The target is a DNA alkylation repair protein from Actinomycetes, or possibly one domain of it: MKKSPHAEELRLAWSADPDPVVASAGWALTTERVAKKPDGLDLAGLLDVIEAEMKDAPDRLQWAMNHCLAQIGIAHAEHRARAIDIGERLEVLKDYPTSPGCTSPFAPIWITEMVRRQGN

The starting design is a nanobody: EVQLVESGGGVVQPGRSLRLSCAASGFTLHGKYMHWVRQAPGKGLEWIGWILVSIQQYYNPSLKSLVTISRDDSTNTLYLQMNSLRAEDTAIYYCARSKSRYSGRNFDYWGKGTLVTVSS

Computed backbone of the complex, before any changes:
């Protein structure tokens, strides 16, 4: 993107912002990149951040980090076992009430179910 | 036992740059919130910034353009690079560890500090 010499800089800056709303926006951009443009992205480093921070994060940021955790596990087989392990240990959204026919946002379940469905 | 030992302080001329080190033992820096904090003579503590991993860091906005925090996981050492030093940068500089960016400035381990004096 020609006009985005600052887009990656903004993603990084927002993700570390002290305001949880801004931080959650940065993590939403990160999740999109994990799915669509992962080249050059430090997936192991993202897992390090999620592992260290997600449990104690304010709700909006916690949801964004949990989504990113799930997306890493869904899209990147080489990181899947670690993503599931982090989700199991942190238990973020483990007890979230899930309607019949919907997939739990609990990352270990979310990852496992999406991987199963993608097996065509 | 966790220990943090700062070094690299001394007398420097205004306008010069200086890099401080913080050697950590008893834990690995990777995935831990590591901070630099300083205290000028007769003043309160001033927080400089934190680093979690190379891709996740945040700085005091008033110092952001003057400082860079980095780390070397292979030597378990945290660094503070300071540029364009001024007399008001004279302080004892500490490294410290915290549990999260949202636990406030509640540091569970501190170094004993290294003195930087900026003087003609």
């Amino acid at each position: 993107m020609k006009k985005s010499p600052h887009a990656e800089e903004l993603r990084l800056a927002w993700s570390a912002d002290p305001d949880p709303v801004v931080a959650s926006a940065g993590w939403a951009l990160t999740t999109e990149r994990v799915a669509k443009k992962p080249d050059g992205l430090d997936l192991a480093g993202l897992l390090d951040v999620i592992e260290a921070e997600m449990k104690d994060a304010p709700d909006r940021l916690q949801w964004a980090m949990n989504h990113c955790l799930a997306q890493i596990g869904i899209a990147h087989a080489e990181h899947r076992a670690r993503a599931i392990d982090i989700g199991e240990r942190l238990e973020v959204l483990k007890d979230y009430p899930t309607s019949p026919g919907c997939t739990s946002p609990f990352a270990p379940i979310w990852i496992t179910e999406m991987v199963r469905r993608q097996g065509n | 036992e966790v220990q943090l030992v700062e070094s690299g302080g001394g007398v420097v001329q205004p306008g010069r740059s200086l890099r401080l080190s913080c050697a950590a033992s008893g834990f690995t820096l990777h995935g831990k919130y590591m901070h630099w904090v300083r205290q000028a003579p007769g003043k309160g503590l001033e927080w400089i910034g934190w680093i979690l991993v190379s891709i996740q860091q945040y700085y005091n906005p008033s110092l952001k353009s003057l400082v860079t925090i980095s780390r070397d996981d292979s030597t378990n050492t945290l660094y503070l690079q300071m540029n364009s030093l001024r007399a008001e940068d004279t302080a004892i500089y500490y490294c410290a560890r915290s549990k999260s960016r949202y636990s406030g400035r509640n540091f569970d381990y501190w170094g004993k500090g290294t003195l930087v004096t900026v003087s003609s």

Residues are numbered sequentially along each chain, not by an antibody scheme. In the binder's CDR1, H30 and Y33 hydrogen-bond to target D48 and E53, respectively. In CDR2, L52, I55, Q56 and Y58 cover target residues in the stretches S15 to P18 and G45 to A52. In CDR3, R101 pairs with target E53, while Y102 rests against target P20, P58 and L61. All structures are computer models, and all effects on binding are predicted from them, not measured.

## H30R and R101Y

Q: What happens when H30R in CDR1 is combined with R101Y in CDR3?

A: The variant ranks worse than the start. H30 bonds to target D48, and R101 links target E53 to the backbone of S15, A16 and D17. The variant cannot be placed reliably, so its contacts are unknown, and neither substitution can be blamed alone.

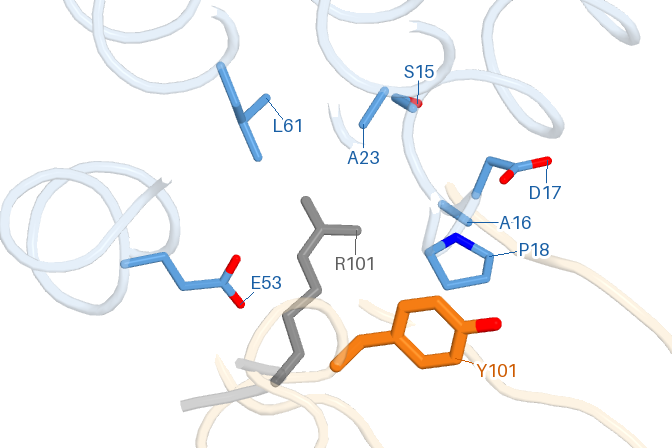
R101Y is shown near target S15, A16, D17 and E53, with the old side chain gray, the new one orange and target residues blue. Only one of the repeated predictions is pictured each time, with dashes for its possible hydrogen bonds; the discussion ignores those that don't recur across predictions.

## L52I and V53T

Q: How do the neighboring CDR2 substitutions L52I and V53T fare?

A: Predicted binding is weaker. L52 lies against target V49 and A52, while V53 only grazes that helix. Altered branching or added polarity might disturb the fit, but there is no dependable model to check.

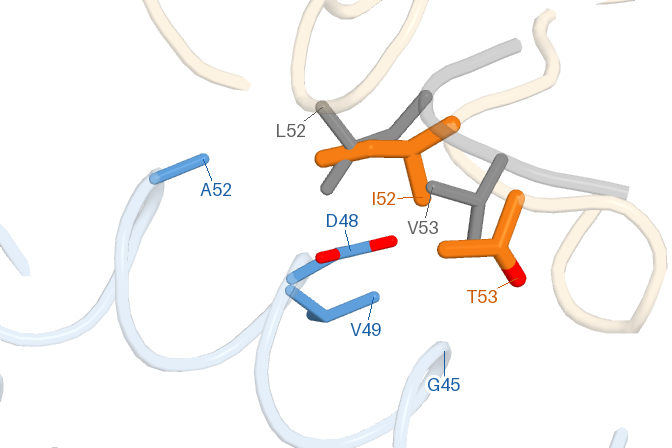
L52I and V53T appear beside target G45, D48, V49 and A52.

## L52R

Q: What does L52R do by itself?

A: It is expected to hurt, and the variant's position on the target is uncertain. The nonpolar patch of target V49 and A52 probably suits leucine better than a long, charged side chain.

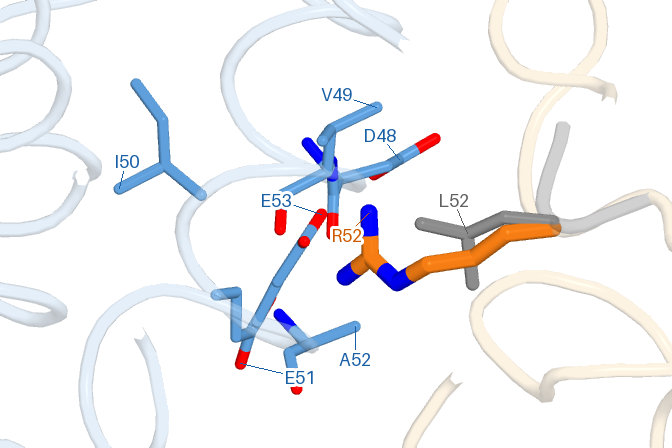
L52R is laid onto the earlier design's pose, near target V49 and A52.

## Q56M

Q: How does Q56M in CDR2 compare with the start?

A: It is predicted to be neutral and is not kept. Methionine gives up glutamine's hydrogen bond to the target S15 backbone, retains contact with A16 and V49, and adds packing against S15 and W27. The gain plausibly offsets the loss.

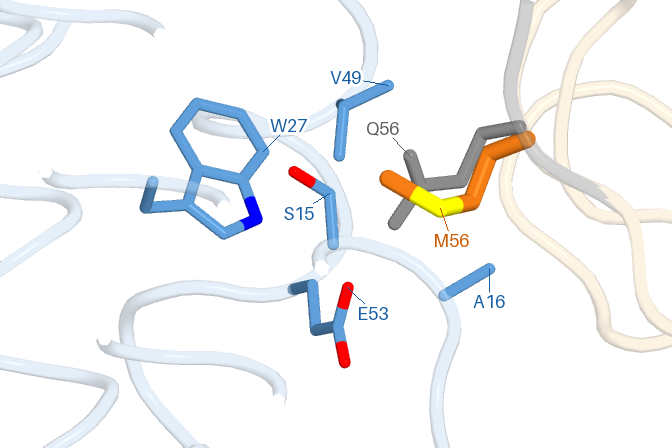
Q56M is shown with target S15, A16, W27 and V49.

## Y102F

Q: What follows when Y102F removes a hydroxyl from CDR3?

A: The variant ranks better and becomes the best design so far. The ring keeps its contacts with target P20, P58 and L61 and also meets E53. This largely nonpolar site may prefer a ring with no polar tip.

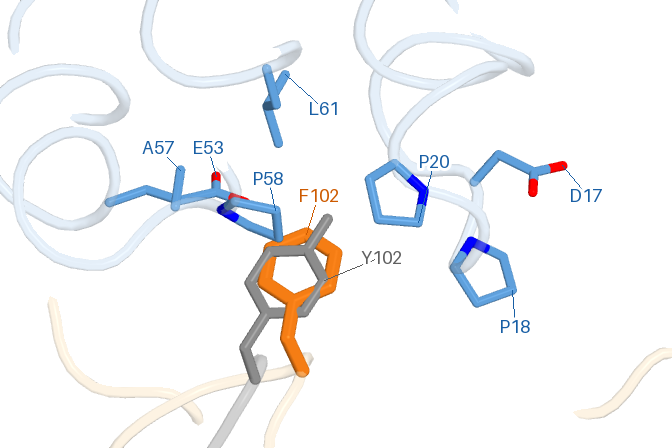
Y102F is drawn among target P20, E53, P58 and L61.

## G31L and Q56H

Q: With F102 in place, what comes of G31L in CDR1 plus Q56H in CDR2?

A: Predicted binding is much stronger, and both are carried forward. Where glycine hardly reaches target A52, leucine lies across D48, E51 and A52. Histidine stays against target A16 and V49 and trades the S15 backbone bond for a hydrogen bond and packing with E53. Elsewhere, binder W50, R101 and F102 gain packing against target A16, E53 and A57, respectively, while H30 eases off target D48 and F102 off P20. Either substitution, or both, could account for the gain.

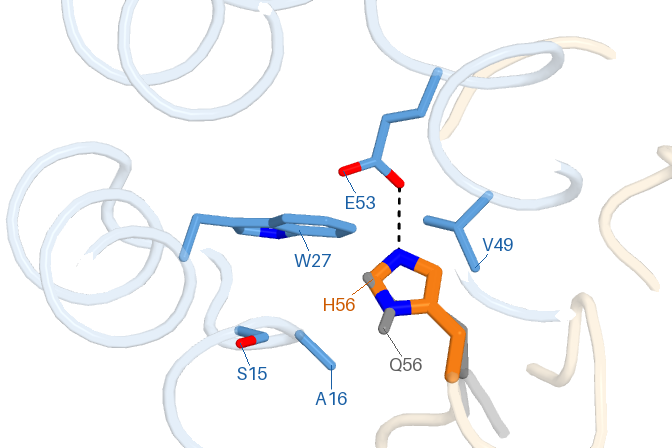
Q56H appears with target S15, A16, V49 and E53.

## L31Y

Q: How does L31Y in CDR1 affect this design?

A: It is far inferior by the score. Tyrosine touches target D48, E51 and A52 just as leucine does. Binder H30 and V53 gain contact with target D48, but L52 loses target V49. The ring may shift its neighbors, though the contacts do not explain so large a drop.

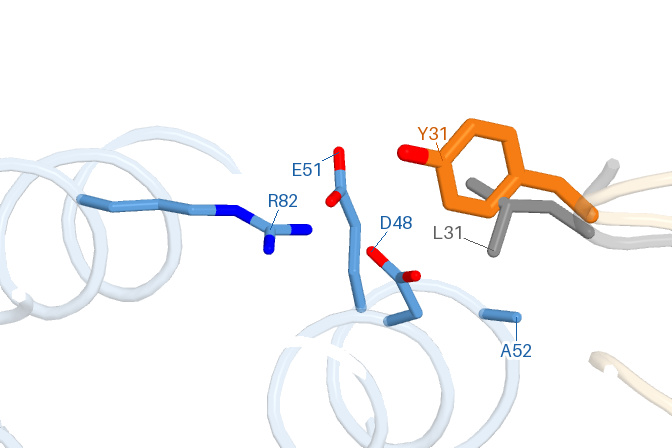
L31Y is shown beside target D48, E51, A52 and R82.

## H56S

Q: What is the effect of H56S in CDR2?

A: It is predicted to be deleterious. Serine only brushes target V49, losing histidine's packing and its hydrogen bond to target E53. Since glutamine and methionine also reach target A16 and V49, serine is probably too short.

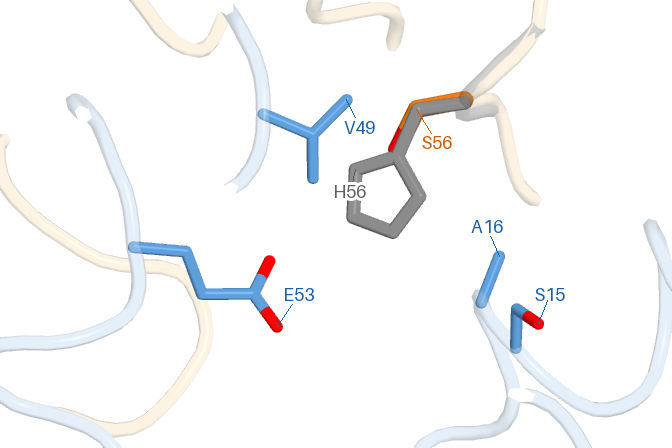
H56S is drawn near target A16, V49 and E53.

## L31F and L52I

Q: Where does a variant with L31F and L52I rank?

A: It ranks far worse than the best design so far. Position 31 loses target D48, position 52 loses target V49, and binder I55 leaves target L46, although V53 picks up target D48. Both substitutions are hydrophobic, which suggests that shape matters along this helix, but their effects cannot be separated.

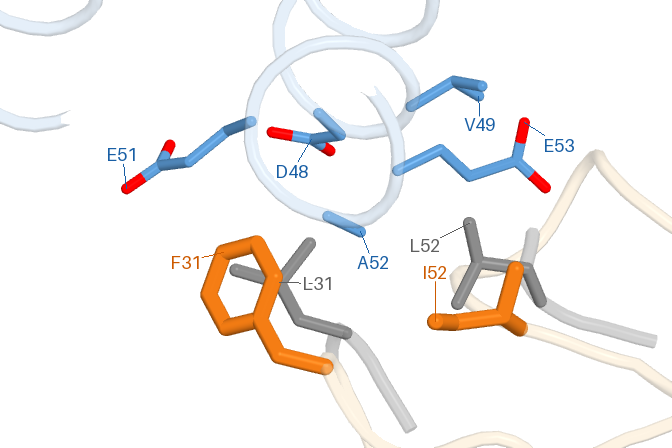
L31F and L52I appear with target D48, V49, E51 and A52.

## F102I

Q: What does F102I in CDR3 do?

A: It is expected to hurt greatly. Phenylalanine spans target E53, A57, P58 and L61, whereas isoleucine merely skims D56 and P58. Binder L31 also loses target A52. The site seems to need a ring's reach and flat face.

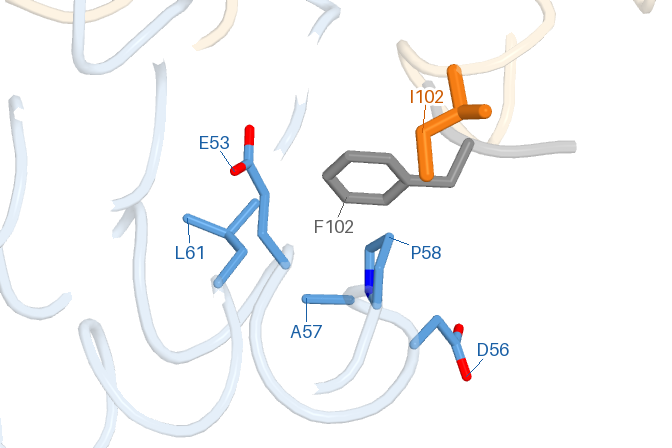
F102I is shown among target E53, D56, A57, P58 and L61.

## R101N

Q: How does R101N in CDR3 fare?

A: Predicted binding is much weaker. Asparagine scarcely reaches target E53, and the salt bridge disappears along with the bonds to the target backbone at S15, A16 and D17. Polarity apparently cannot replace arginine's length and charge.

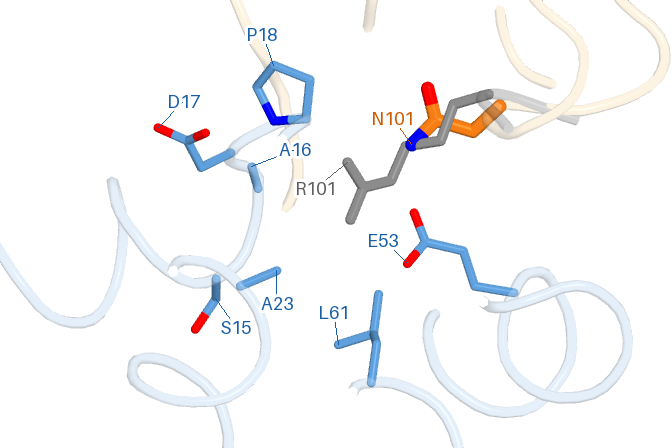
R101N is drawn with target S15, A16, D17 and E53.

## L31R

Q: What happens when L31R puts a positive charge in CDR1?

A: The variant ranks worse. Arginine forms a salt bridge with target E51 and still lies against E51 and A52, but loses D48. A charge pair competing with water may not repay the loss of leucine's fit.

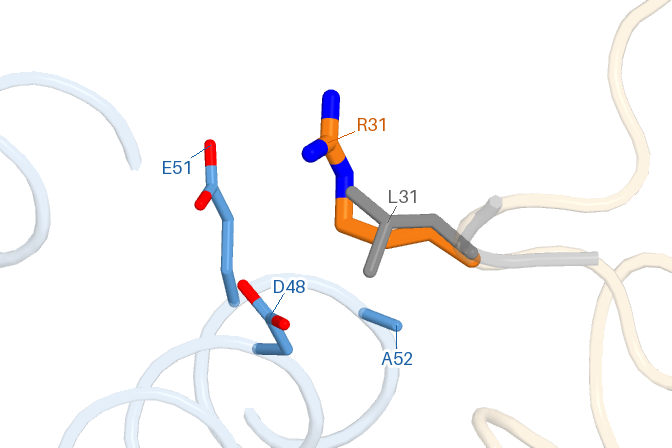
L31R appears beside target D48, E51 and A52.

## R101F

Q: What is expected of R101F in CDR3?

A: It is predicted to be strongly deleterious, and no trustworthy binding arrangement emerges. The likely reason is that phenylalanine's side chain can neither pair with target E53 nor donate hydrogen bonds to the target backbone.

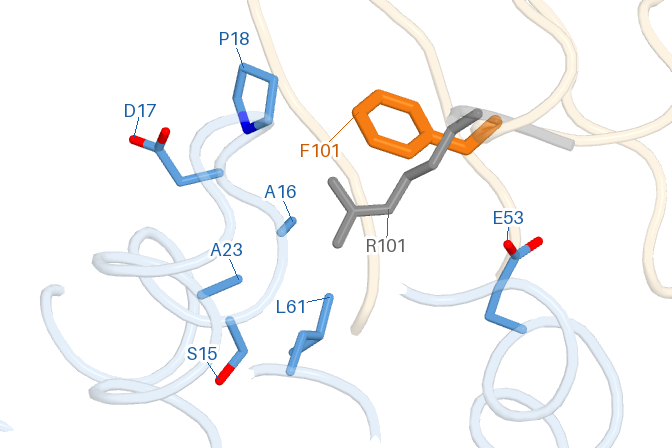
R101F is shown near target S15, A16, D17 and E53.

## I55F

Q: How does I55F in CDR2 compare with the best design so far?

A: It is superior by the score and is kept. Phenylalanine retains isoleucine's contacts with target G45 and L46 and extends to L12, D42 and V49. Fuller coverage of this mostly hydrophobic surface probably outweighs binder H56's lost packing against target E53.

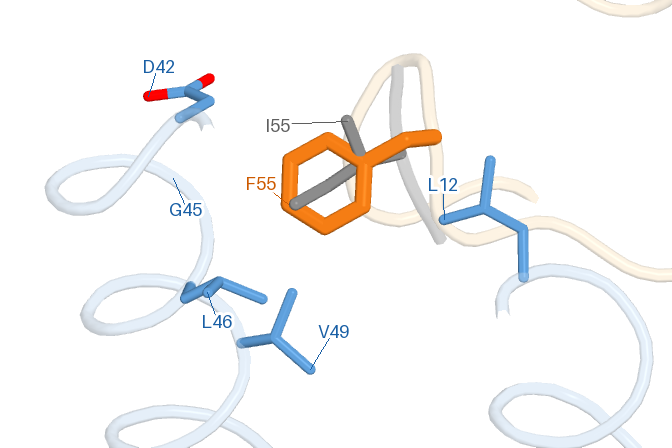
I55F is drawn among target L12, D42, G45, L46 and V49.

## L31Y and F102R

Q: With F55 included, what do L31Y and F102R do together?

A: They are expected to hurt badly, and the modelled placement is unreliable. They replace the leucine lying on target D48, E51 and A52 and the ring covering target P58 and L61. L31Y already ranks poorly alone, so the share due to F102R is unclear.

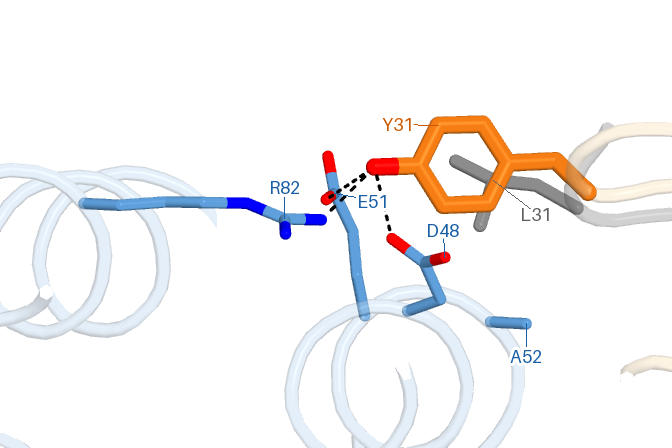
L31Y appears with target D48, E51, A52 and R82.

## L52V and F102S

Q: What results from pairing L52V with F102S?

A: The variant is far inferior by the score, and its contacts cannot be assigned. Both side chains shrink, presumably giving up packing on target V49 and A52 and around P58 and L61. Neither substitution is tested alone.

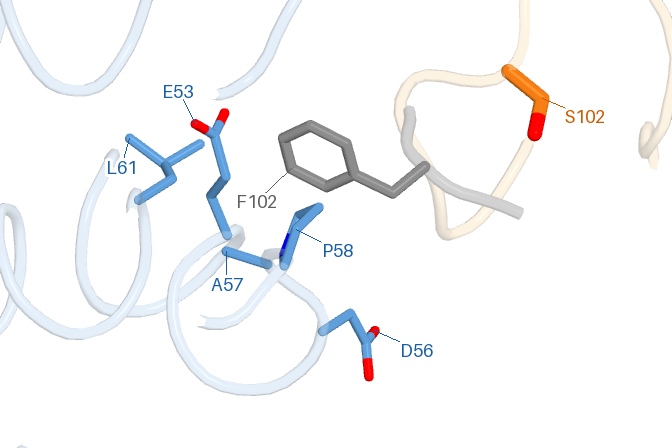
F102S is laid onto the earlier design's pose, near target A57, P58 and L61.

## W50Y

Q: How does the aromatic exchange W50Y in CDR2 turn out?

A: It ranks much worse. Tryptophan's packing on target A16 gives way to a hydrogen bond with that residue's backbone. Binder H56, Y58 and F102 gain packing on target E53, A16 and D56, respectively, while L31 loses target E51. Tryptophan's bulk may matter, but these contacts offer no clear explanation.

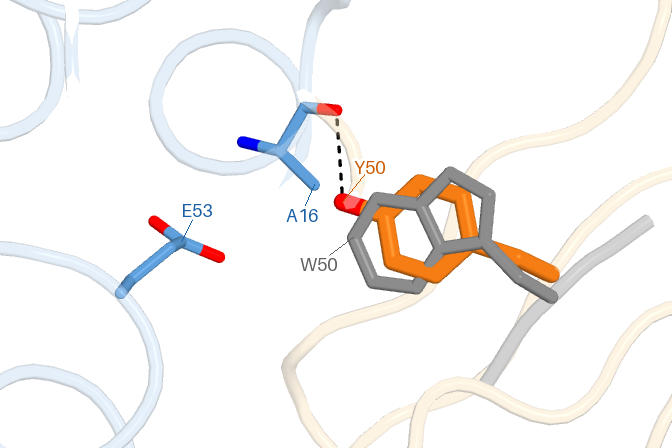
W50Y is shown beside target A16 and E53.

## Y33I

Q: What does Y33I in CDR1 do?

A: Predicted binding is far weaker, with no settled position on the target. Isoleucine cannot supply tyrosine's hydrogen bond to target E53, and losing that bond or the ring itself may be responsible.

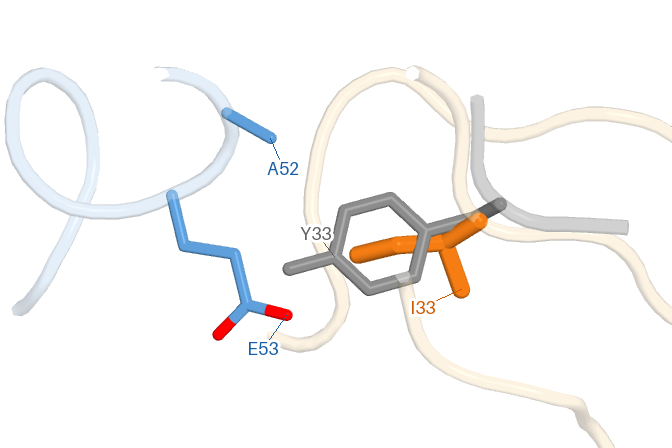
Y33I is drawn near target A52 and E53.

## S100D and R101S

Q: How do S100D and R101S in CDR3 fare together?

A: The pair is predicted to be highly deleterious, and the complex cannot be modelled with confidence. S100 sits against target D56, which could repel an aspartate, and serine at 101 cannot form the salt bridge with target E53. Other variants suggest that losing arginine could suffice.

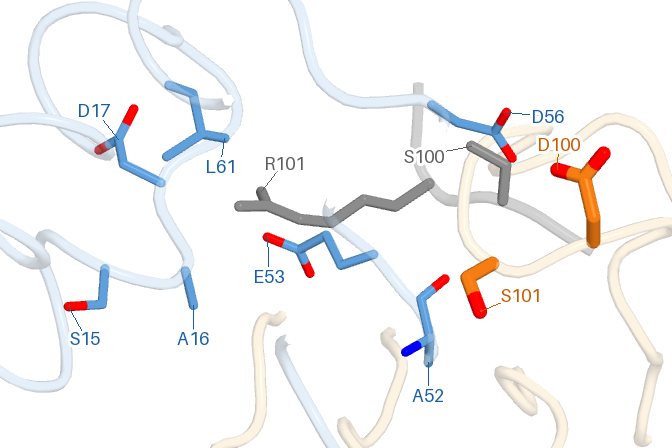
S100D and R101S are laid onto the earlier design's pose, near target A16, D17, E53 and D56.

## What this target wants

The best design overall carries G31L, I55F, Q56H and Y102F, ranks far better than the start, and has a confidently predicted interface: EVQLVESGGGVVQPGRSLRLSCAASGFTLHLKYMHWVRQAPGKGLEWIGWILVSFHQYYNPSLKSLVTISRDDSTNTLYLQMNSLRAEDTAIYYCARSKSRFSGRNFDYWGKGTLVTVSS

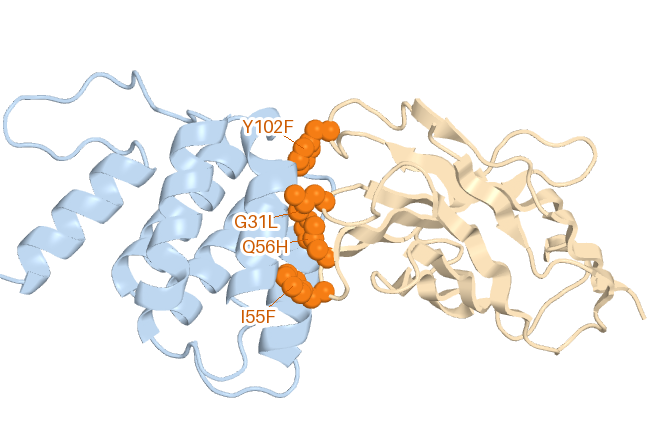
The final complex shows the target in pale blue and the binder in pale orange, with side chains that differ from the start as orange spheres.

The predictions favor a polar center around target E53, with hydrogen bonds from binder Y33 and H56 and a salt bridge from R101, which also holds the target backbone from S15 to D17. Around it, they favor well-fitted hydrophobic side chains: leucines at binder 31 and 52 along the target helix bearing V49 and A52, phenylalanine at 55 against target L12 and L46, tryptophan at 50 on target A16, and phenylalanine at 102 over target P58 and L61.

They disfavor replacing binder R101, Y33 or W50, putting a ring or arginine at 31, putting arginine at 52, shortening 56 to serine, or removing the ring at 102. A new hydrogen bond or salt bridge does not ensure stronger predicted binding when it costs existing packing.